The target is region 2 of sigma-70 from Actinomycetes: MGDLDEAASVFTGVRPRLFGIAYRMLGSASEADGLLQDVWLRWQATDRSVVDNPGAFLATTTTRLAIDELRSARARRETYVGPWLRSRSTPARTRSWVPSAGRRWNSRS

The starting binder is a nanobody: EVQLVESGGGLVQAGESLRLSCAASGSISDSDVVGWYRQPPGKQREGVAAIVGEDSTHYAESVKGRFAISKANAKNTVYLQMNSLRPEDTAVYYCKVIRGASLYWGQGTQVTVSS

Predicted structure:
């Protein structure tokens, strides 16, 4: 069983929870999807053998990355249109952008 | 704290190439996730390319085969080689580093591709 396959399985299992966190903080499904891509990449870079509770680790990571994103977006606000007018949107069923047959981010092919 | 400065943007014609550079003020290591993101006019910022670990690369489907990300840890620099540019590649391009639970962004460099 590949190490990345196990990492993807763990991530996919908690992804709805992570999306909820990101969406509540960023106010946009598109921004939440983008943040979860970052969380997935960070998870791949993590030494997962020392992570006792992957769900808690990923939730904390998602929260902290969202905070940093809000701080960074604030600094670049002039190019970002309408964060305070963000309409609530029903999150689309997320397309898998974890390593699978999806079309978003792929490892080297 | 890592400061990131992008360079290499500009105005080019469709089919031409550009190479973006991102200089980091601090060390970049294989434990960092480094990447390029872009914000097209009137759209949300989107991921373009990333390196995880030593050499695991990821690309958005729209740029796969045309763009190549690389890094030189000894130079604290991340590169994005952009070939066969198209008008839809027009955007502000941002370098990003993910270290632990922290995000570091550059200020962005404009790339404009005219037809």
């Amino acid at each position: 069983m590949g190490d990345l396959d196990e990492a993807a399985s763990v991530f996919t299992g908690v992804r709805p929870r992570l999306f909820g966190i990101a969406y509540r903080m960023l106010g946009s499904a598109s921004e939440a999807d983008g943040l979860l891509q970052d969380v997935w990449l960070r998870w791949q870079a993590t030494d997962r053998s020392v992570v006792d509770n992957p769900g808690a680790f990923l939730a904390t990571t998602t929260t902290r990355l969202a905070i940093d994103e809000l701080r960074s977006a604030r600094a670049r606000r002039e190019t970002y249109v309408g964060p305070w007018l963000r309409s609530r949107s029903t999150p689309a069923r997320t397309r898998s952008w974890v390593p699978s047959a999806g079309r978003r981010w792929n490892s080297r092919s | 704290e890592v400061q990131l400065v992008e360079s290499g943007g500009g105005l080019v014609q469709a089919g031409e190439s550009l190479r973006l550079s991102c200089a980091a003020s601090g060390s970049i290591s294989d434990s960092d996730v480094v990447g390029w993101y872009r914000q097209p006019p009137g759209k949300q910022r989107e991921g373009v390319a990333a390196i995880v670990g030593e050499d695991s690369t990821h690309y958005a489907e729209s740029v796969k085969g045309r763009f190549a990300i690389s890094k030189a840890n000894a130079k604290n620099t991340v590169y994005l080689q952009m070939n066969s540019l198209r008008p839809e590649d027009t955007a502000v391009y941002y370098c990003k580093v993910i270290r632990g639970a922290s995000l570091y962004w550059g200020q962005g460099t404009q790339v404009t591709v005219s037809s």

Numbering runs sequentially along each chain, without an antibody scheme. The site is mostly helical. The target's Asp38, Leu41, Arg42 and Ala45 form one stretch, its Arg64, Leu65, Asp68, Glu69, Ser72 and Arg76 another, and its Trp105 lies in a loop at the edge. The nanobody meets these with all three CDRs and part of its framework. Every structure and binding effect here is computed, so however reasonable it looks, it remains a prediction.

The first trial changes Ser31 to Phe in CDR1 and Leu103 to Val in CDR3. Ser31 grazes the target's Ala45, while Leu103 lies against its Leu65, Asp68 and Glu69, with a backbone hydrogen bond to Asp68. The variant is predicted to bind more weakly. It has no reliable pose, so neither mutation can be singled out, and the starting sequence remains the working design.

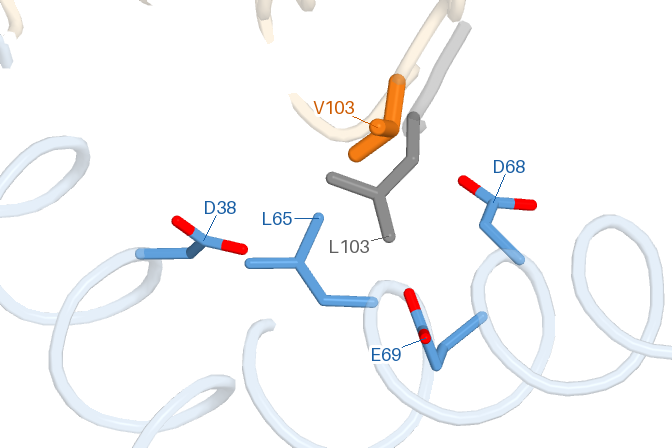
Leu103 to Val beside target Leu65, Asp68 and Glu69, with the old side chain gray, the new one orange and target residues blue. Throughout, dashed lines are the polar contacts of just the one model drawn; a bond that most other predictions lack is treated as absent in the text.

Next come Tyr59 to Ile in CDR2, with Gly100 to Tyr and Leu103 to Lys in CDR3. Tyr59 brushes the target's Trp105 and Asn106, Gly100 hydrogen-bonds through its backbone to target Arg42, and Leu103 sits as before. Predicted binding is weaker, again without a dependable structure. Lysine might seem suited to the nearby acids, but this combination cannot tell us whether it is.

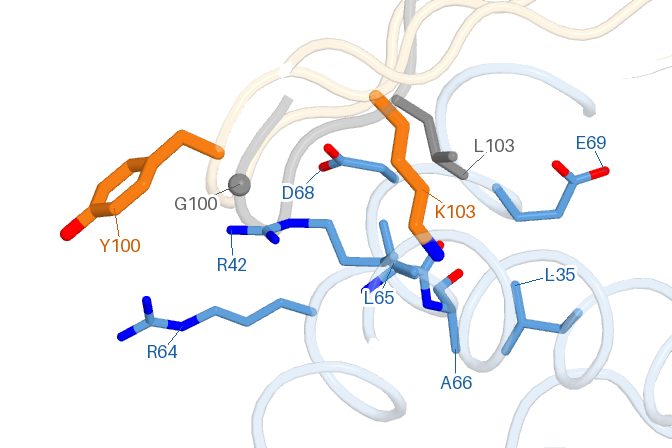
Gly100 to Tyr and Leu103 to Lys, laid onto the earlier pose, near target Arg42, Asp68 and Glu69.

The third trial combines Tyr59 to Gly, Ile98 to Val and Gly100 to Pro. Tyr59 and Gly100 have the contacts just described, and Ile98, in CDR3, rests on the target's Asp38 and Arg42. This version is also predicted to bind more weakly. Its placement is uncertain, though a shorter side chain at 98 or a stiffened backbone at 100 could plausibly disturb the loop.

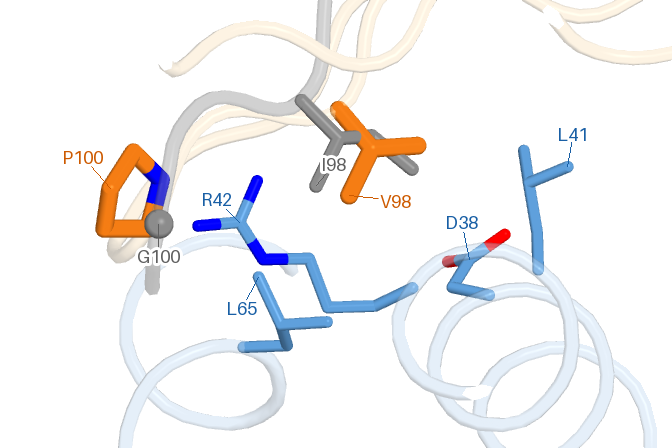
Ile98 to Val and Gly100 to Pro near target Asp38 and Arg42.

Ala101 to Asp alters a CDR3 residue that leans on the target's Arg64. The mutant is predicted to bind more tightly and becomes the working design. The aspartate keeps that packing and adds a salt bridge to Arg64, the likely source of the gain.

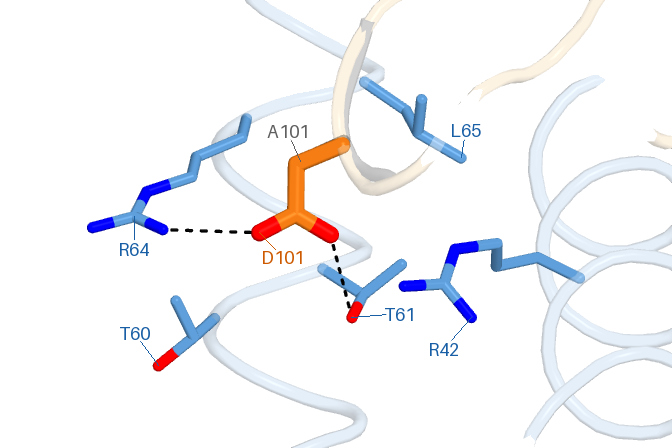
Ala101 to Asp beside target Arg64, with the old binder laid onto the new pose.

The following trial makes Val52 to Gln and Ser56 to Leu in CDR2, and Ser102 to His in CDR3. Val52 packs against the target's Leu41, Gln44 and Ala45, whereas Ser56 only skims Gln44, and Ser102 skims Leu65 and Asp68. The prediction is for much weaker binding, and no convincing complex emerges. A polar amide on the Leu41 patch is one suspect, but it is not tested alone.

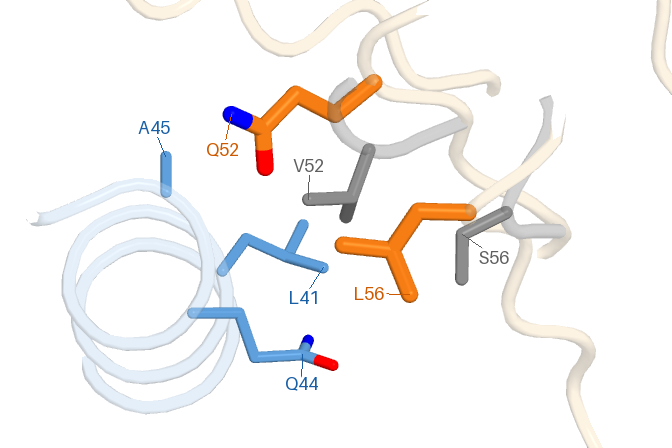
Val52 to Gln and Ser56 to Leu near target Leu41, Gln44 and Ala45.

Ser31 to Arg is then paired with Val52 to Ile, replacing the light touch on target Ala45 and the residue covering Leu41, Gln44 and Ala45. Together they are predicted to bind more tightly, and both are kept. The pose shifts, yet each new residue has the same partners as the old. Isoleucine may fill the hydrophobic patch better, but the contacts do not settle the matter.

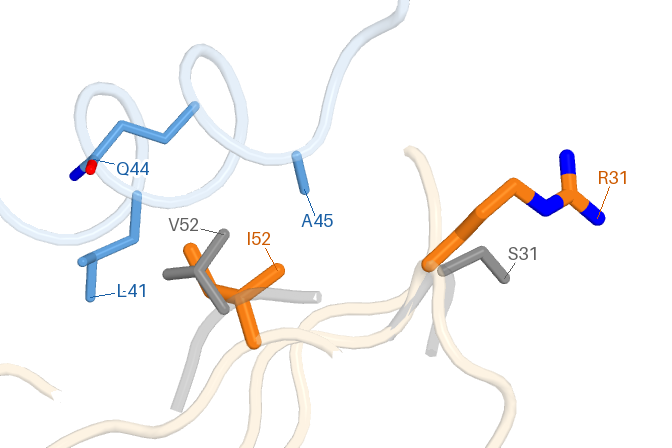
Ser31 to Arg and Val52 to Ile near target Leu41, Gln44 and Ala45, with the old binder laid onto the new pose.

Asp101 to Thr changes the residue that packs and pairs with target Arg64. Binding is predicted to weaken, so the aspartate stays. Threonine still touches Arg64 in a shifted pose, but it cannot form the salt bridge, which seems to matter in this arrangement.

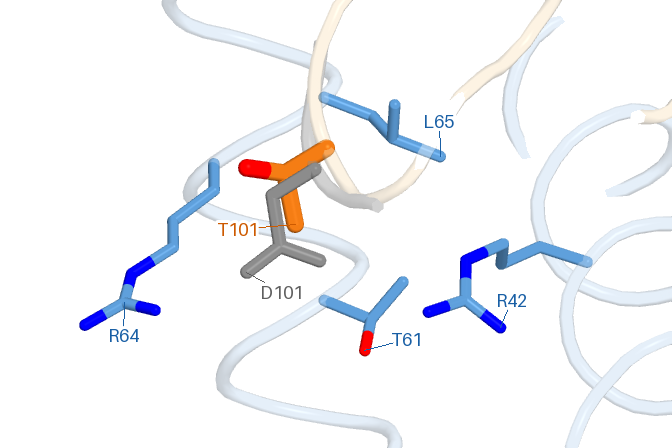
Asp101 to Thr beside target Arg64.

Lys96 to Ser, at the base of CDR3, replaces the salt-bridge partner of the target's Asp38. This single mutant is predicted to bind far more weakly, and it cannot be placed with confidence. Serine is short and uncharged, so the simplest reading is that this ion pair anchors the interface.

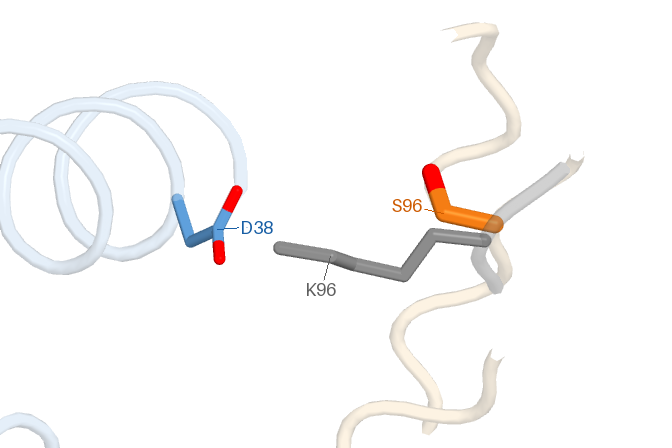
Lys96 to Ser, laid onto the earlier pose, opposite target Asp38.

Gly100 to Glu and Leu103 to Ser come next. Gly100 has its backbone bond to target Arg42, and Leu103 now packs against Leu65 and Glu69 while its backbone bonds to Asp68. Tighter binding is predicted, and the pair joins the working design. Ser103 keeps the backbone bond and adds another hydrogen bond to Asp68, as suits a hydroxyl beside a carboxylate. Glu100 hardly reaches Arg42, but the pose moves so that the backbones of binder Arg31 and Ile98 bond to it. The nanobody's Tyr37 also settles against target Asp38, while its Ile52 leaves target Gln44. The gain may belong to this whole rearrangement.

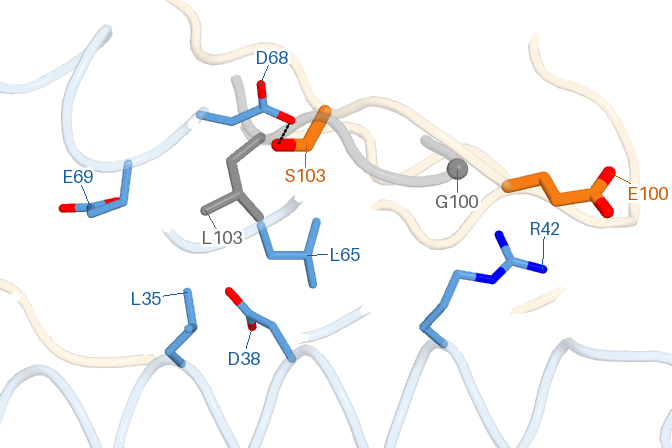
Gly100 to Glu and Leu103 to Ser near target Arg42 and Asp68.

Val33 to Ile, in CDR1, is tried with Asp101 to Trp. Val33 sits on the target's Leu41, and Asp101 now simply packs against Arg64. The variant is predicted to bind much more weakly. Ile33 reaches target Arg42 and Trp101 reaches Thr61, but the pose shifts. Binder Ile98 loses Arg42, Tyr37 loses its packing on Asp38, and framework Arg45 loses its salt bridge to target Glu69. The extra bulk appears to displace established contacts.

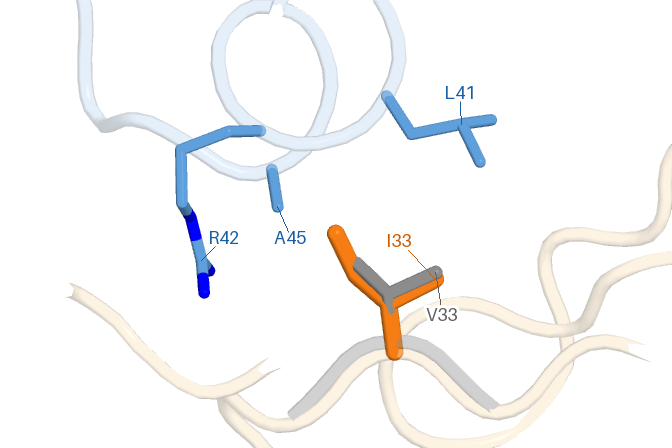
Val33 to Ile near target Leu41 and Arg42, with the old binder laid onto the new pose.

Arg31 to Asp and Asp101 to Phe replace a residue whose backbone bonds to target Arg42 and the one resting on Arg64. Predicted binding is about the same, and neither is adopted. Asp31 retains the backbone bond, and Phe101 spreads across the target's Phe57, Thr60, Thr61 and Arg64 in a shifted pose. An aromatic ring can evidently fit here, though a gain at one position could mask a loss at the other.

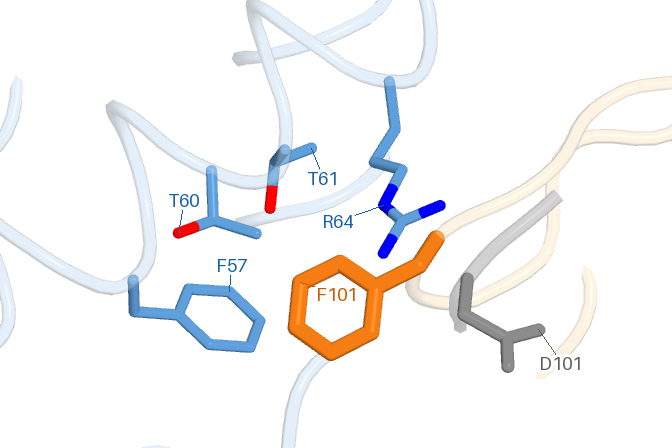
Asp101 to Phe near target Phe57, Thr60, Thr61 and Arg64, with the old binder laid onto the new pose.

Another trial makes Val33 to Tyr, over target Leu41, and Ser103 to Asn, at the hydrogen bonds to Asp68. The pair is predicted to bind far more weakly, with no trustworthy pose. Both side chains grow, and either could crowd its site.

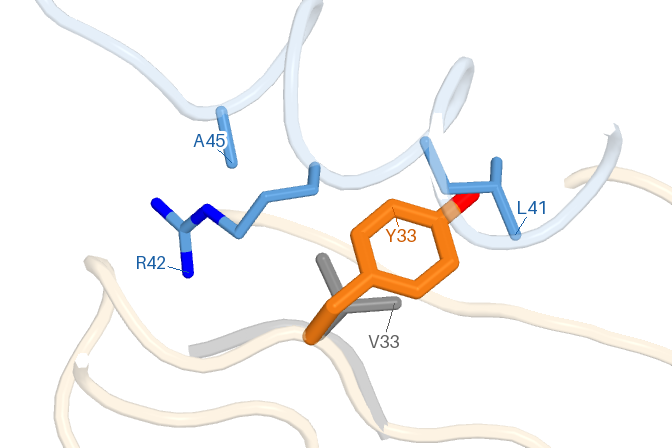
Val33 to Tyr, laid onto the earlier pose, near target Leu41, Arg42 and Ala45.

Arg31 to Asp returns with Ile98 to Thr and Asp101 to Tyr. Arg31 and Ile98 both bond to target Arg42 through their backbones, Ile98 also packs against Asp38, Arg42 and Leu65, and Asp101 lies on Arg64. Predicted binding falls sharply, and the docking is unresolved. Since Asp31 with an aromatic at 101 was tolerated earlier, suspicion falls on the smaller, more polar Thr98.

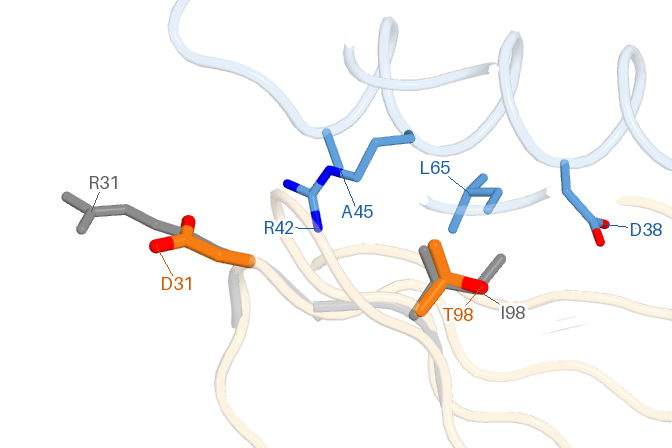
Arg31 to Asp and Ile98 to Thr, laid onto the earlier pose, near target Asp38, Arg42 and Leu65.

Asp55 to Gln in CDR2 is combined with Arg99 to Lys and Asp101 to Thr in CDR3. Asp55 has no lasting contact, Arg99 grazes target Arg42, and Asp101 packs against Arg64. The result is predicted to bind more tightly, and all three are carried forward. Gln55 brushes target Arg108, Lys99 gains a backbone hydrogen bond to Arg42, and Thr101 stays on Arg64. Threonine was unfavorable here before, but the aspartate then had a salt bridge to lose. It may now cost little, or the other mutations may compensate.

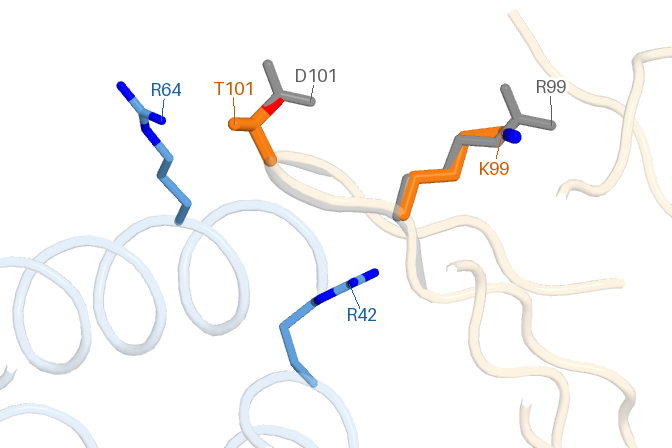
Arg99 to Lys and Asp101 to Thr near target Arg42 and Arg64, with the old binder laid onto the new pose.

Gln55 to Met and Ile98 to Phe alter the slight contact with target Arg108 and the residue lodged among Asp38, Arg42 and Leu65. Much weaker binding is predicted, and no pose is credible. Position 55 is peripheral, so a ring too large for the space at 98 is the likelier cause.

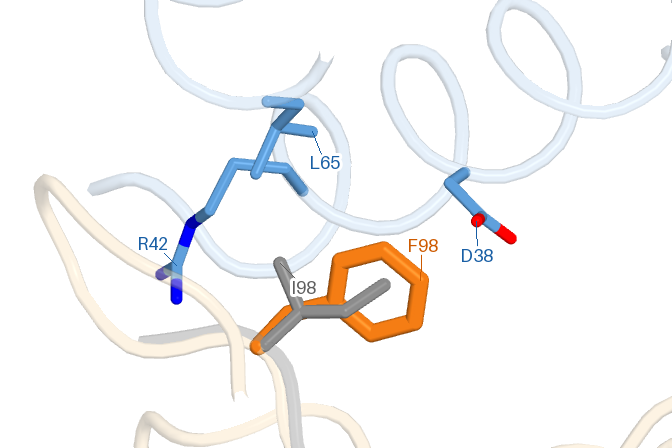
Ile98 to Phe, laid onto the earlier pose, among target Asp38, Arg42 and Leu65.

Val33 to Ile is revisited with Thr101 to Asp, at the contacts with target Leu41 and Arg64 respectively. This design is predicted to bind far more weakly. Asp101 recovers its salt bridge, and Ile33 extends to target Arg42 and Ala45. The nanobody's Gln44 picks up target Ser30, but its Ile98 loses Arg42 and its Trp105 loses Ser72. In both Ile33 variants, then, Ile98 comes off Arg42, which suggests that the added methyl group competes for that space.

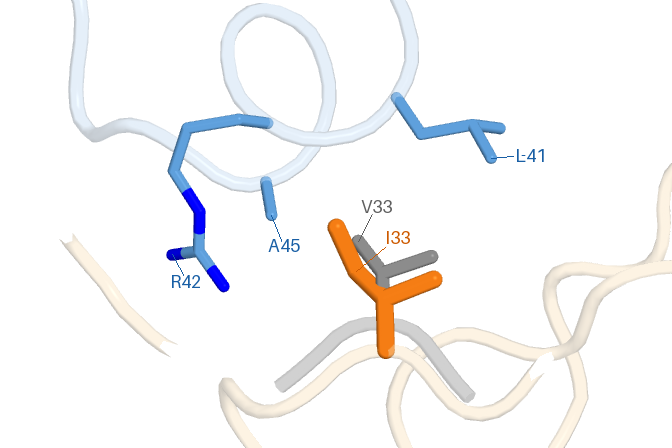
Val33 to Ile near target Leu41, Arg42 and Ala45.

Val33 to Phe and Glu100 to Tyr put aromatic rings in place of the valine on target Leu41 and the glutamate that skims Arg42. The prediction is again for much weaker binding, without a settled structure. Every enlargement at 33 has accompanied a large loss, consistent with a tight space, although each came with another mutation.

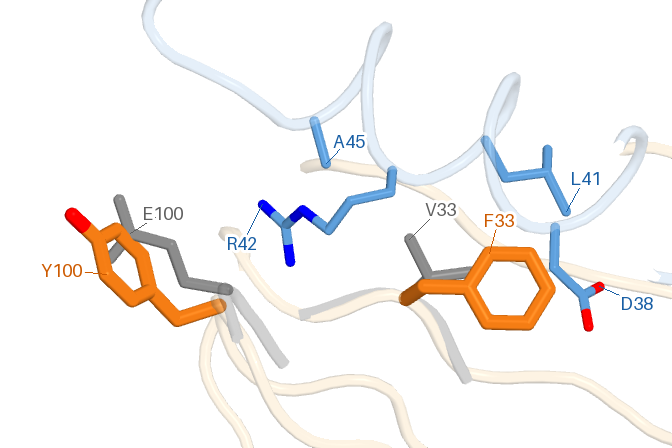
Val33 to Phe and Glu100 to Tyr, laid onto the earlier pose, near target Leu41 and Arg42.

Arg31 to Pro changes a residue that by now packs against target Asp47 and forms a salt bridge with it, besides its backbone bond to Arg42. The mutant is predicted to bind far more weakly. Pro31 makes no persistent contact, and binder Lys99 also loses its bond to Arg42. New contacts from Ile52 to target Gln44 and from Lys96 to Glu69 do not compensate. Because aspartate at 31 kept the backbone bond in a tolerated variant, proline's constraint on the loop may matter as well as the lost charge.

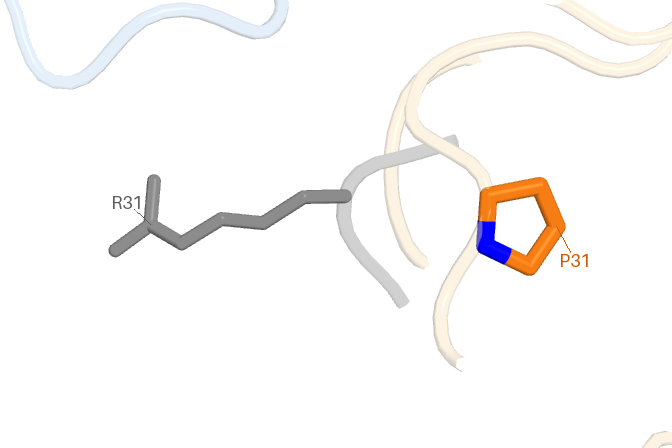
Arg31 to Pro, with the old binder laid onto the new pose and no target residue near enough to draw.

His58 to Glu, in CDR2, is paired with Ser103 to Ala. His58 packs against the target's Leu41 and Trp105, and Ser103 hydrogen-bonds to Asp68. Predicted binding is essentially unchanged, and the working design stands. In a shifted pose, Glu58 lies on target Trp84 and Trp105, and Ala103 keeps only the backbone bond. Binder Tyr37 and Arg45 lose their links to Asp38 and Glu69, while Ile52, Ile98 and the binder's own Trp105 gain packing on target Gln44, Leu41 and Tyr80 respectively. These exchanges seem to balance.

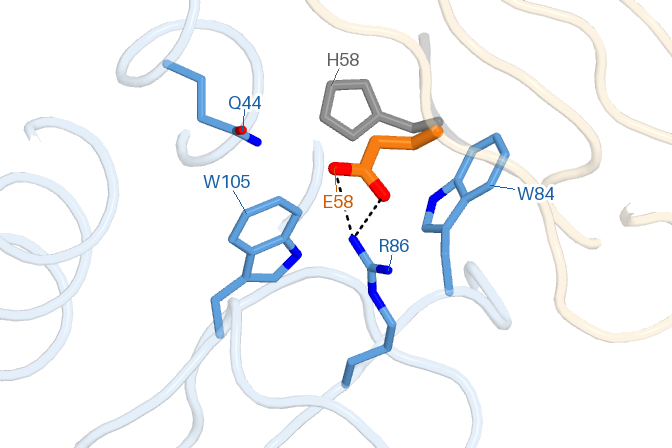
His58 to Glu near target Trp84 and Trp105, with the old binder laid onto the new pose.

The best design overall carries Ser31 to Arg, Val52 to Ile, Asp55 to Gln, Arg99 to Lys, Gly100 to Glu, Ala101 to Thr and Leu103 to Ser. It is predicted to bind far more tightly than the start, with a confidently modelled interface: EVQLVESGGGLVQAGESLRLSCAASGSISDRDVVGWYRQPPGKQREGVAAIIGEQSTHYAESVKGRFAISKANAKNTVYLQMNSLRPEDTAVYYCKVIKETSSYWGQGTQVTVSS

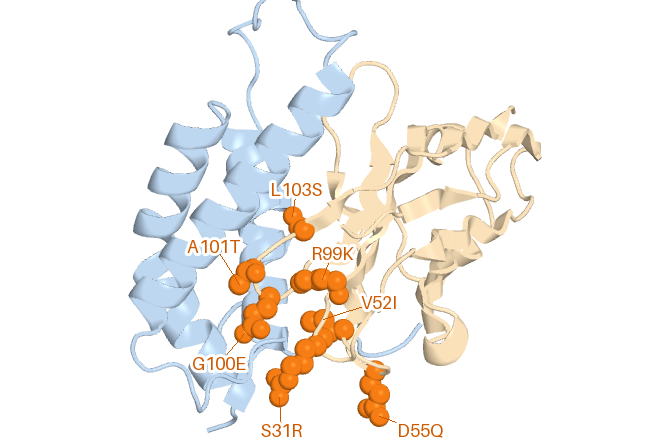
The final complex, with the target pale blue, the binder pale orange and side chains that differ from the start as orange spheres.

For this target, the predictions favor a close fit around its Asp38, Leu41 and Arg42. Asp38 wants the binder's Lys96 as a charge partner, supported by a hydrogen bond from Tyr37. Leu41 is best covered by compact hydrophobic side chains, Val33 and Ile52, with Ile98 alongside. Arg42 is held by backbone hydrogen bonds from binder positions 31, 98 and 99, so loop shape appears important.

Around that core, the favored design offers Arg31 to target Asp47, a small Ser103 to Asp68, and framework Arg45 and Trp105 to Glu69. Position 101, against target Arg64, accepts aspartate, threonine or phenylalanine depending on the rest of the design. The predictions argue most directly against removing Lys96 or putting proline at 31. Though only from combined mutations, they also discourage anything larger than valine at 33 and any replacement tried for Ile98.